# Designing a minibinder against a DUF2442 domain protein

The surface this binder covers, on a DUF2442 domain-containing protein from Bacillota, combines a largely hydrophobic beta strand with a neighboring helix. Loops bearing charged side chains border the patch.

The target sequence: MNGRKIISAEINDGNPNAINVKLDNGVLLMLELTPKLHDPKFAEIQTLHLPRTDGSRVYWTNGASLSLDALMALLTDETGSENNT

The 83-residue starting binder: SSSLNNISYPDGSSLRIYRISKKESVLEYISKDGKSIPSDLKGEKEHEEAAKFLKDIIDKKVTDKEVKEIITEAYERLEKLNQ

Co-folded model of the target and the binder:
């Protein structure tokens, strides 16, 4: 994803556990954050925090952040595969 | 556990990735006309078929270089799950 920029990030209107991430080439990613919810920072964002972007990552004011590479990993549930079970 | 993710492309097509378990995924490419290609995938063999299907889409149907990169990365991550 070298050189790709994030244009916007927002909460998915129909699924509060998901975010919509728009890229500068017109691609829209709809990504469930469910695999991250075991992390307290991400569990907290469901209730109080809106996603923001600086062009290279999506972040929340509580310190949670996801780089573009981390966002792409959610497509294949790579973070969920680290679970011991 | 399970998740559903979607990539929507500027031409109106989309790719859905629904991961049911560590070894079971559902992949569905939906053309801009709404046609679904392919069906449910389960087990390691189905992951290999899904990877071939994604590669075929990349090679034959996706012409935008940057969209190809995004689908290619999804394909490569799916290949890692087959290991």

At the start, the binder's first strand runs along target residues Gly26 to Glu32, joined to them by backbone hydrogen bonds. Its second helix reaches the target's N-terminus and the helical stretch from Met72 to Thr76. All structures and binding effects here come from computation rather than measurement. Each mutant is built from and compared with the current lead, initially the starting binder, and edited residues always belong to the binder.

Mutant 1. In the second helix, Glu73 goes to Pro and Arg77 to Ala. Glu73 has no stable contact, while Arg77 rests against target Ala73 and Thr76. The binder bearing both edits is predicted to perform like the current lead, which stays. Neither new residue holds a contact and the binder shifts, suggesting that Arg77's packing is dispensable here.

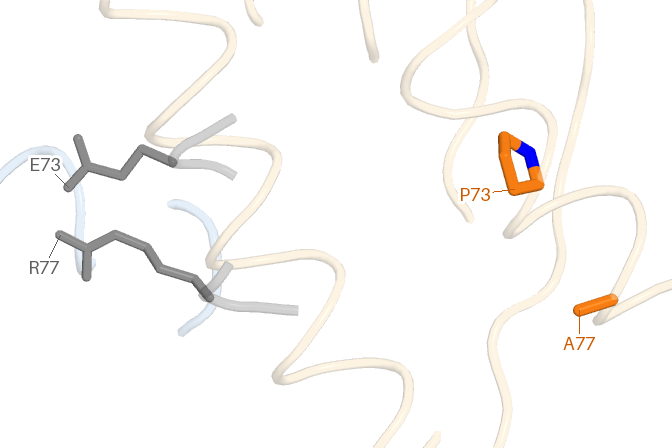
Arg77 to Ala and Glu73 to Pro, with the old binder overlaid on the new pose: old side chains are gray, new ones orange, and target residues blue, though none is close enough to appear here. Only one of the repeated predictions is pictured each time, with dashes for its possible hydrogen bonds; the description keeps to bonds found in a majority of the models.

Mutant 2. Asn5 to Ile changes a first-strand residue that sits against target Leu31 and Leu75 and hydrogen-bonds to the backbone of target Glu32 and Leu74. As a result, predicted affinity decreases. The binder cannot be placed reliably, plausibly because isoleucine lacks the amide that made those bonds.

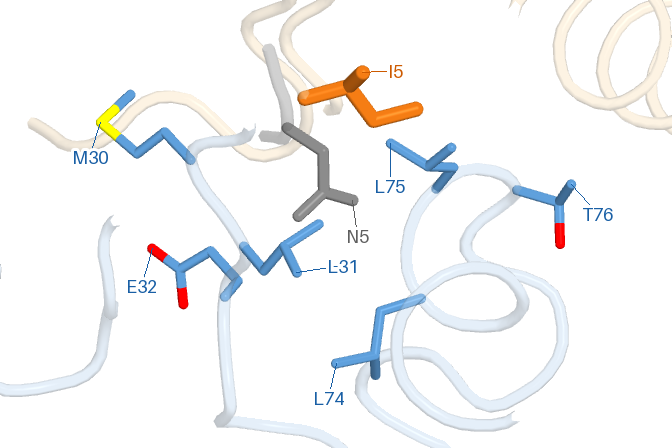
Asn5 to Ile, near target Leu31, Glu32, Leu74 and Leu75.

Mutant 3. Asn5 to Lys swaps the same hydrogen-bonding residue for a long, positive one. Following this edit, the binder is expected to bind more weakly. Its placement is again uncertain. Polarity alone seems insufficient: an amide both donates and accepts hydrogen bonds, whereas lysine's side chain only donates.

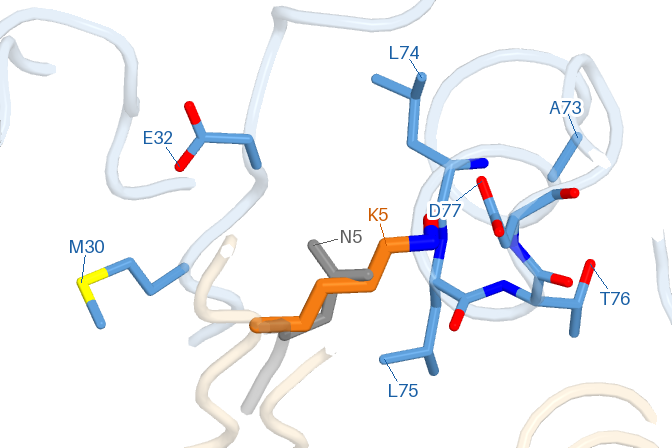
Asn5 to Lys, near target Met30, Glu32, Leu74 and Leu75.

Mutant 4. Ser25 to Lys, in the third strand, comes with Ala74 to Ile, in the second helix. Ser25 has no regular partner, and Ala74 just grazes target Thr76. This variant greatly improves modelled binding and becomes the current lead. Ile74 presses against target Thr76 and Lys25 brushes it, while binder Leu4 gains target Met30 and binder Tyr9 and Pro10 gain target Val27. The larger isoleucine may fill a gap, though either edit could be responsible.

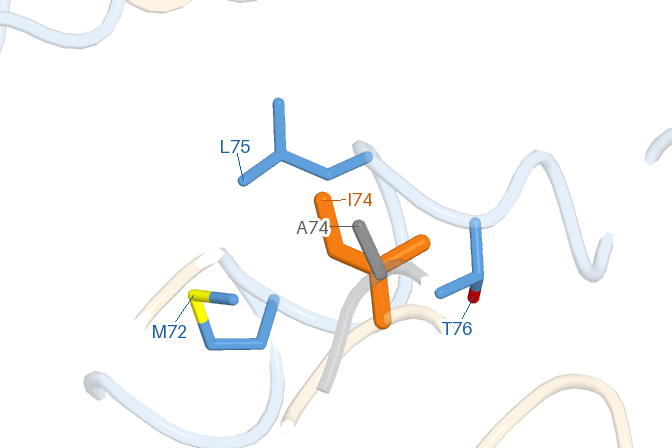
Ala74 to Ile, with target Met72, Leu75 and Thr76.

Mutant 5. Ile37 to Tyr and Pro38 to Val alter fourth-strand residues with no lasting target contact. The binder bearing them is predicted to outperform the current lead, and both carry forward. Neither new residue engages the target, so contacts do not explain the gain. One possibility is a steadier sheet, since valine suits strands better than proline does.

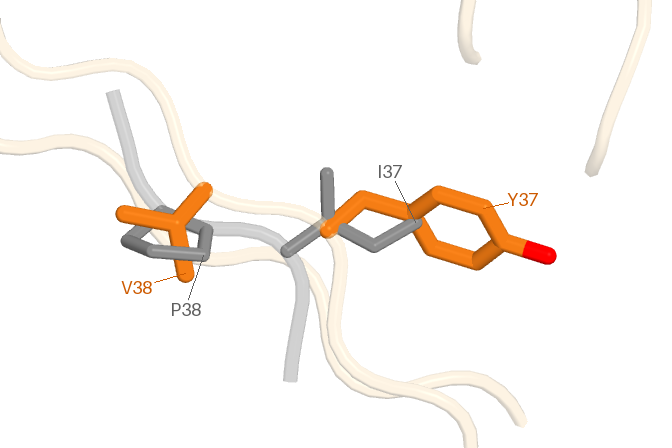
Ile37 to Tyr and Pro38 to Val, with no target residue near enough to draw.

Mutant 6. In the second helix, Ile71 goes to Val and Glu73 to Ser. Ile71 has no stable contact, while Glu73 now lies against target Met1 and Met72. Computed affinity roughly holds, and the edits are not kept. Val71 stays off the target and Ser73 retains only Met1. New packing of binder Ile17 on target Leu75, and binder Ile74 on target Met72, may compensate.

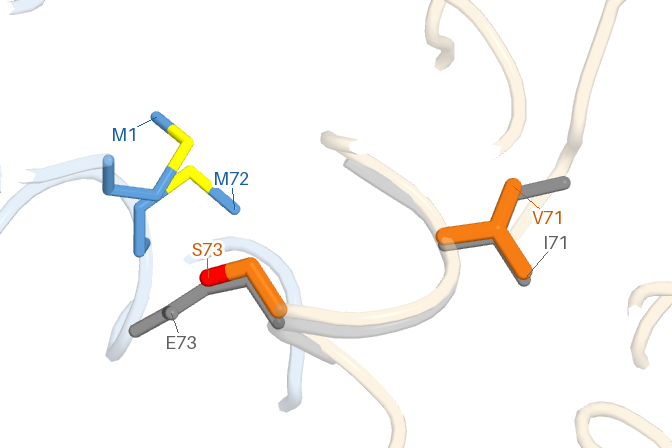
Glu73 to Ser and Ile71 to Val, with target Met1 and Met72.

Mutant 7. Lys25 to His accompanies Glu69 to Gln. Lys25 skims target Thr76; Glu69, in the second helix, bonds to the backbone of target Met1 and forms a salt bridge with target Arg4. Following these edits, the binder is predicted to bind more weakly. His25 grazes target Asp77, and Gln69 hydrogen-bonds to Arg4. Losing either charge may matter, although binder Glu66 takes over the salt bridge.

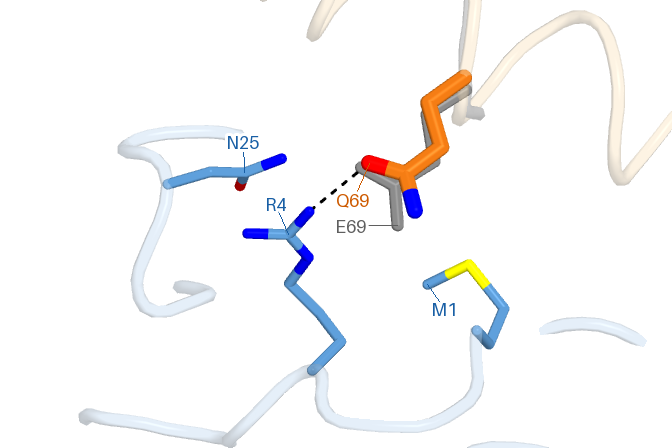
Glu69 to Gln, with target Met1, Arg4 and Asn25.

Mutant 8. Glu73 to Leu and Ile74 to Pro replace helix neighbors, the first touching target Met1 and Met72, the second target Thr76. This variant reduces predicted binding. Neither replacement keeps a contact, the binder moves, and its Glu69 loses the bridge to target Arg4. Proline may distort the helix here, though it is tolerated at position 73 in mutant 1, and the leucine could contribute.

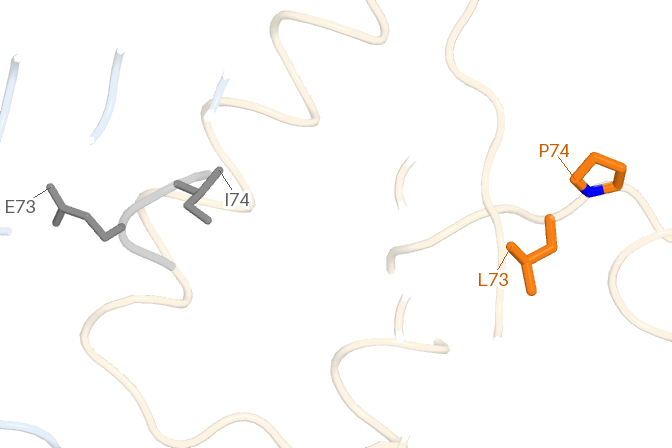
Glu73 to Leu and Ile74 to Pro, with the old binder overlaid on the new pose and no target residue in range.

Mutant 9. Lys25 to Tyr and Glu69 to Trp revisit the light touch on target Thr76 and the polar links to target Met1 and Arg4. The binder bearing them falls far below the current lead in the predictions. Tyr25 settles against Thr76, but Trp69 finds no partner, and packing on target Met1, Asn25 and Met30 is lost elsewhere. As in mutant 7, charge may be preferable at one or both positions.

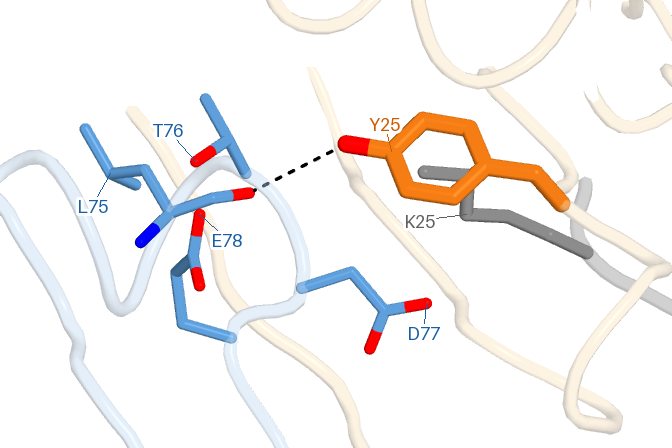
Lys25 to Tyr, with target Leu75, Thr76, Asp77 and Glu78.

Mutant 10. Tyr9 to Phe removes the hydroxyl from a first-strand ring resting on target Val27. As a result, predicted affinity increases, making this the current lead. Phe9 only brushes target Gly26, but binder Ile7 gains target Val27, binder Ile17 gains target Leu75, and binder Glu73 bonds to the backbone of target Met1. Some contacts disappear, including the bridge from binder Glu69 to target Arg4. The benefit probably comes indirectly, through repacking.

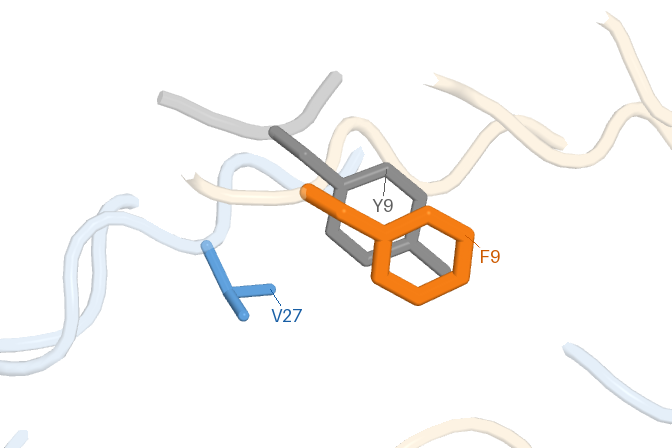
Tyr9 to Phe, beside target Val27.

Mutant 11. Lys22 to Leu changes a loop residue without a stable contact, and Leu78 to Val a second-helix residue that skims target Thr76. Following these edits, the binder is expected to bind far more weakly. No reliable pose emerges, and the sparse original contacts do not explain the drop. Exposed leucine or valine's poor fit in helices might unsettle the binder itself.

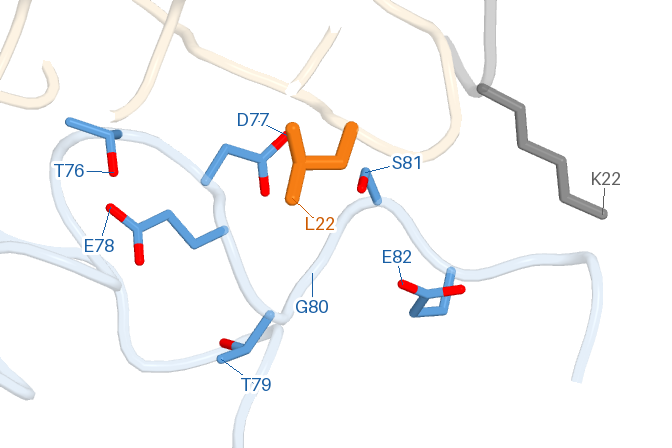
Lys22 to Leu, with the mutant overlaid on the earlier design's pose beside target Thr76 through Glu82.

Mutant 12. Lys25 goes to Arg and Arg77 to Gln. Lys25 now bonds to the backbone of target Thr76. Arg77 forms salt bridges with target Asp69 and Glu78, bonds to Asp69's backbone and leans on target Met72. This variant does essentially nothing to modelled binding and is not kept. Gln77 retains Met72 and bonds to Thr76, while binder Arg25 and Arg19 pair with target Glu78, perhaps offsetting the lost bridges.

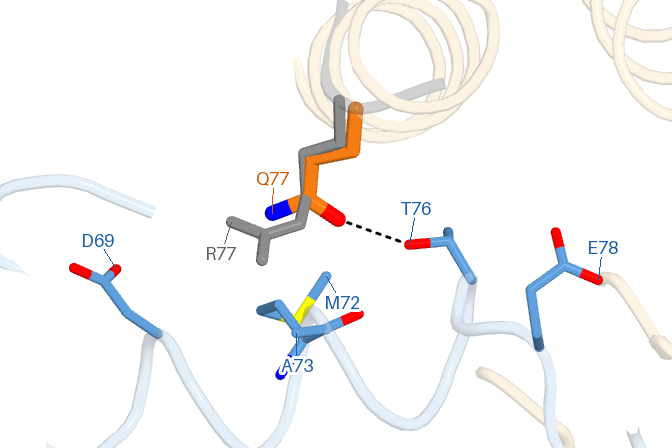
Arg77 to Gln, with target Asp69, Met72, Thr76 and Glu78.

Mutant 13. Arg19 to Trp, in the second strand, joins Arg77 to Tyr. Arg19 pairs with target Asp77, and Arg77 with target Asp69 and Glu78. The binder bearing both is predicted to underperform the current lead. Trp19 scarcely reaches target Thr79, Tyr77 lies against target Met72 and Thr76, and the first strand loses some contact. Removing positive charges beside an acidic loop is a likely cause.

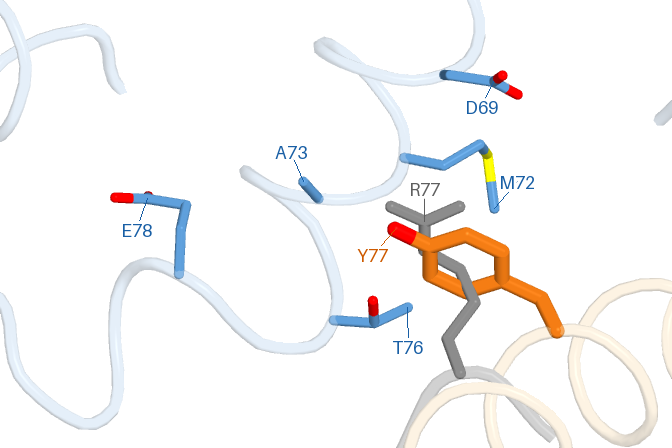
Arg77 to Tyr, with target Asp69, Met72, Thr76 and Glu78.

Mutant 14. Arg77 to Tyr replaces the same salt-bridging arginine, this time with Leu4 to Tyr. Leu4, in the first strand, touches target Met30 and bonds through its backbone to target Glu32. Predicted affinity holds about level, so the current lead stays. Tyr4 keeps only Met30, and Tyr77 covers target Met72, Ala73 and Thr76. This points to Arg19 as the costlier loss in mutant 13, unless Tyr4 is compensating.

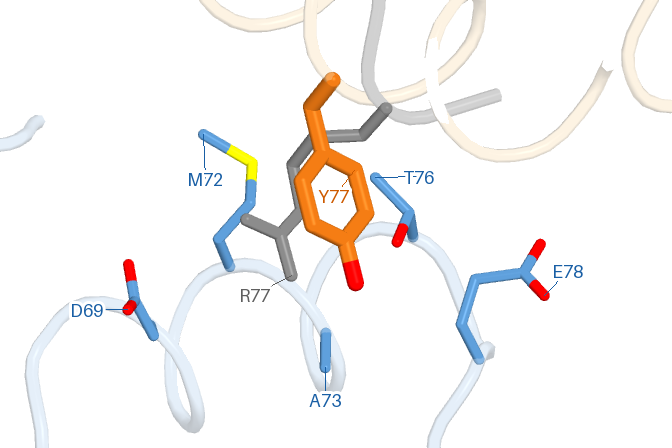
Arg77 to Tyr, among target Asp69, Met72, Ala73, Thr76 and Glu78.

Mutant 15. Asn5 to Tyr and Ile7 to Trp enlarge two first-strand residues. Asn5 bonds to the backbone of target Glu32 and Leu74, while Ile7 nestles among target Val27, Leu29 and Leu75. Following these edits, computed binding is far weaker. Both rings find hydrophobic partners, but neither keeps Leu75, and Asn5's bonds vanish. The binder shifts and its Arg19 loses target Asp77, suggesting too much bulk for the original fit.

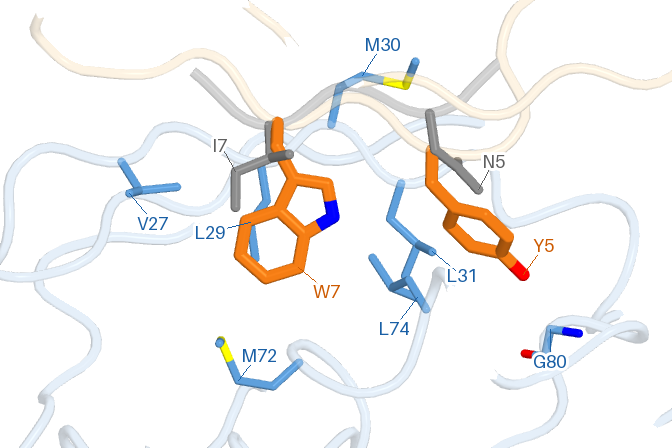
Asn5 to Tyr and Ile7 to Trp, with target Val27, Leu29, Leu31, Met72 and Leu74.

Mutant 16. In the first strand, Ser3 goes to Ala and Ile7 to Pro. Ser3 touches target Glu32, and Ile7 target Val27, Leu29 and Leu75. This variant sharply reduces predicted binding. Ala3 keeps its contact, but Pro7 only grazes target Leu28, Leu29 and Leu75, and the binder moves, again losing its Arg19 salt bridge. Proline is the likelier cause, since it lacks a backbone NH and disrupts strands.

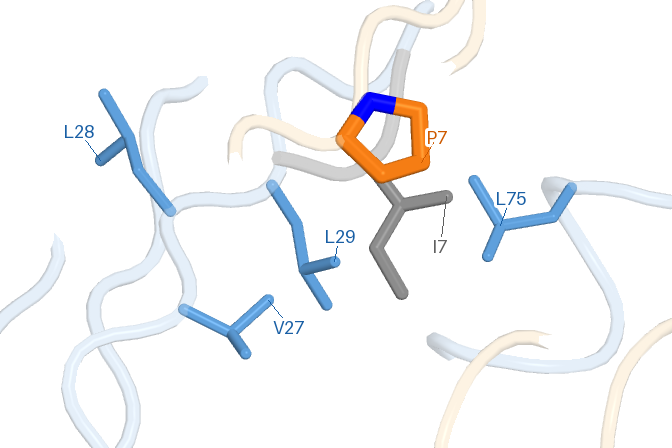
Ile7 to Pro, with target Val27, Leu28, Leu29 and Leu75.

The best design overall is mutant 10, carrying Tyr9 to Phe, Ser25 to Lys, Ile37 to Tyr, Pro38 to Val and Ala74 to Ile. It is predicted to bind far better than the start, with a confidently modelled interface.

Its sequence: SSSLNNISFPDGSSLRIYRISKKEKVLEYISKDGKSYVSDLKGEKEHEEAAKFLKDIIDKKVTDKEVKEIITEIYERLEKLNQ

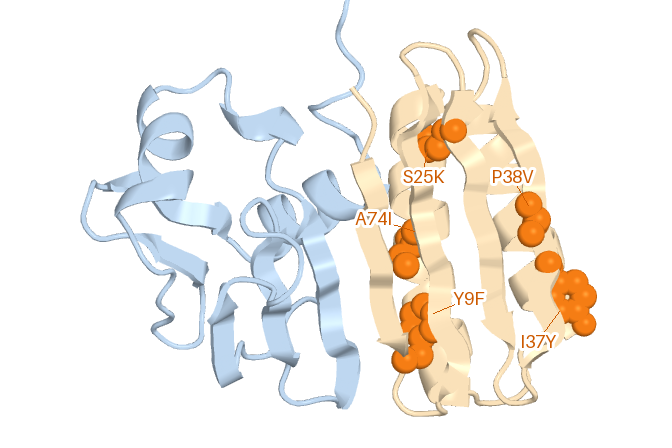
The final complex, with the target pale blue, the binder pale orange, and side chains that differ from the start as orange spheres.

Against this target, the predictions favor a binder strand that pairs through positions 6 and 8 with the backbone of target Met30 and Leu28. Binder position 5 does best with asparagine, whose small amide links the target's strand and helix, and position 7 with isoleucine, which fits among target Val27, Leu29 and Leu75. At binder position 9, phenylalanine is preferred to tyrosine.

Around that strand, the favored binder has hydrophobic Ile74 against the target helix, together with a positive residue at 25, and probably benefits from Arg19 facing target Asp77. Its Tyr37 and Val38 help as a pair without direct contact, while its positions 73 and 77 accept several substitutions. The predictions argue against replacing binder Asn5 and, on the evidence of paired edits, against proline at 7 or 74, large rings at 5 and 7, removing the charges at 25 and 69, and combining Leu22 with Val78.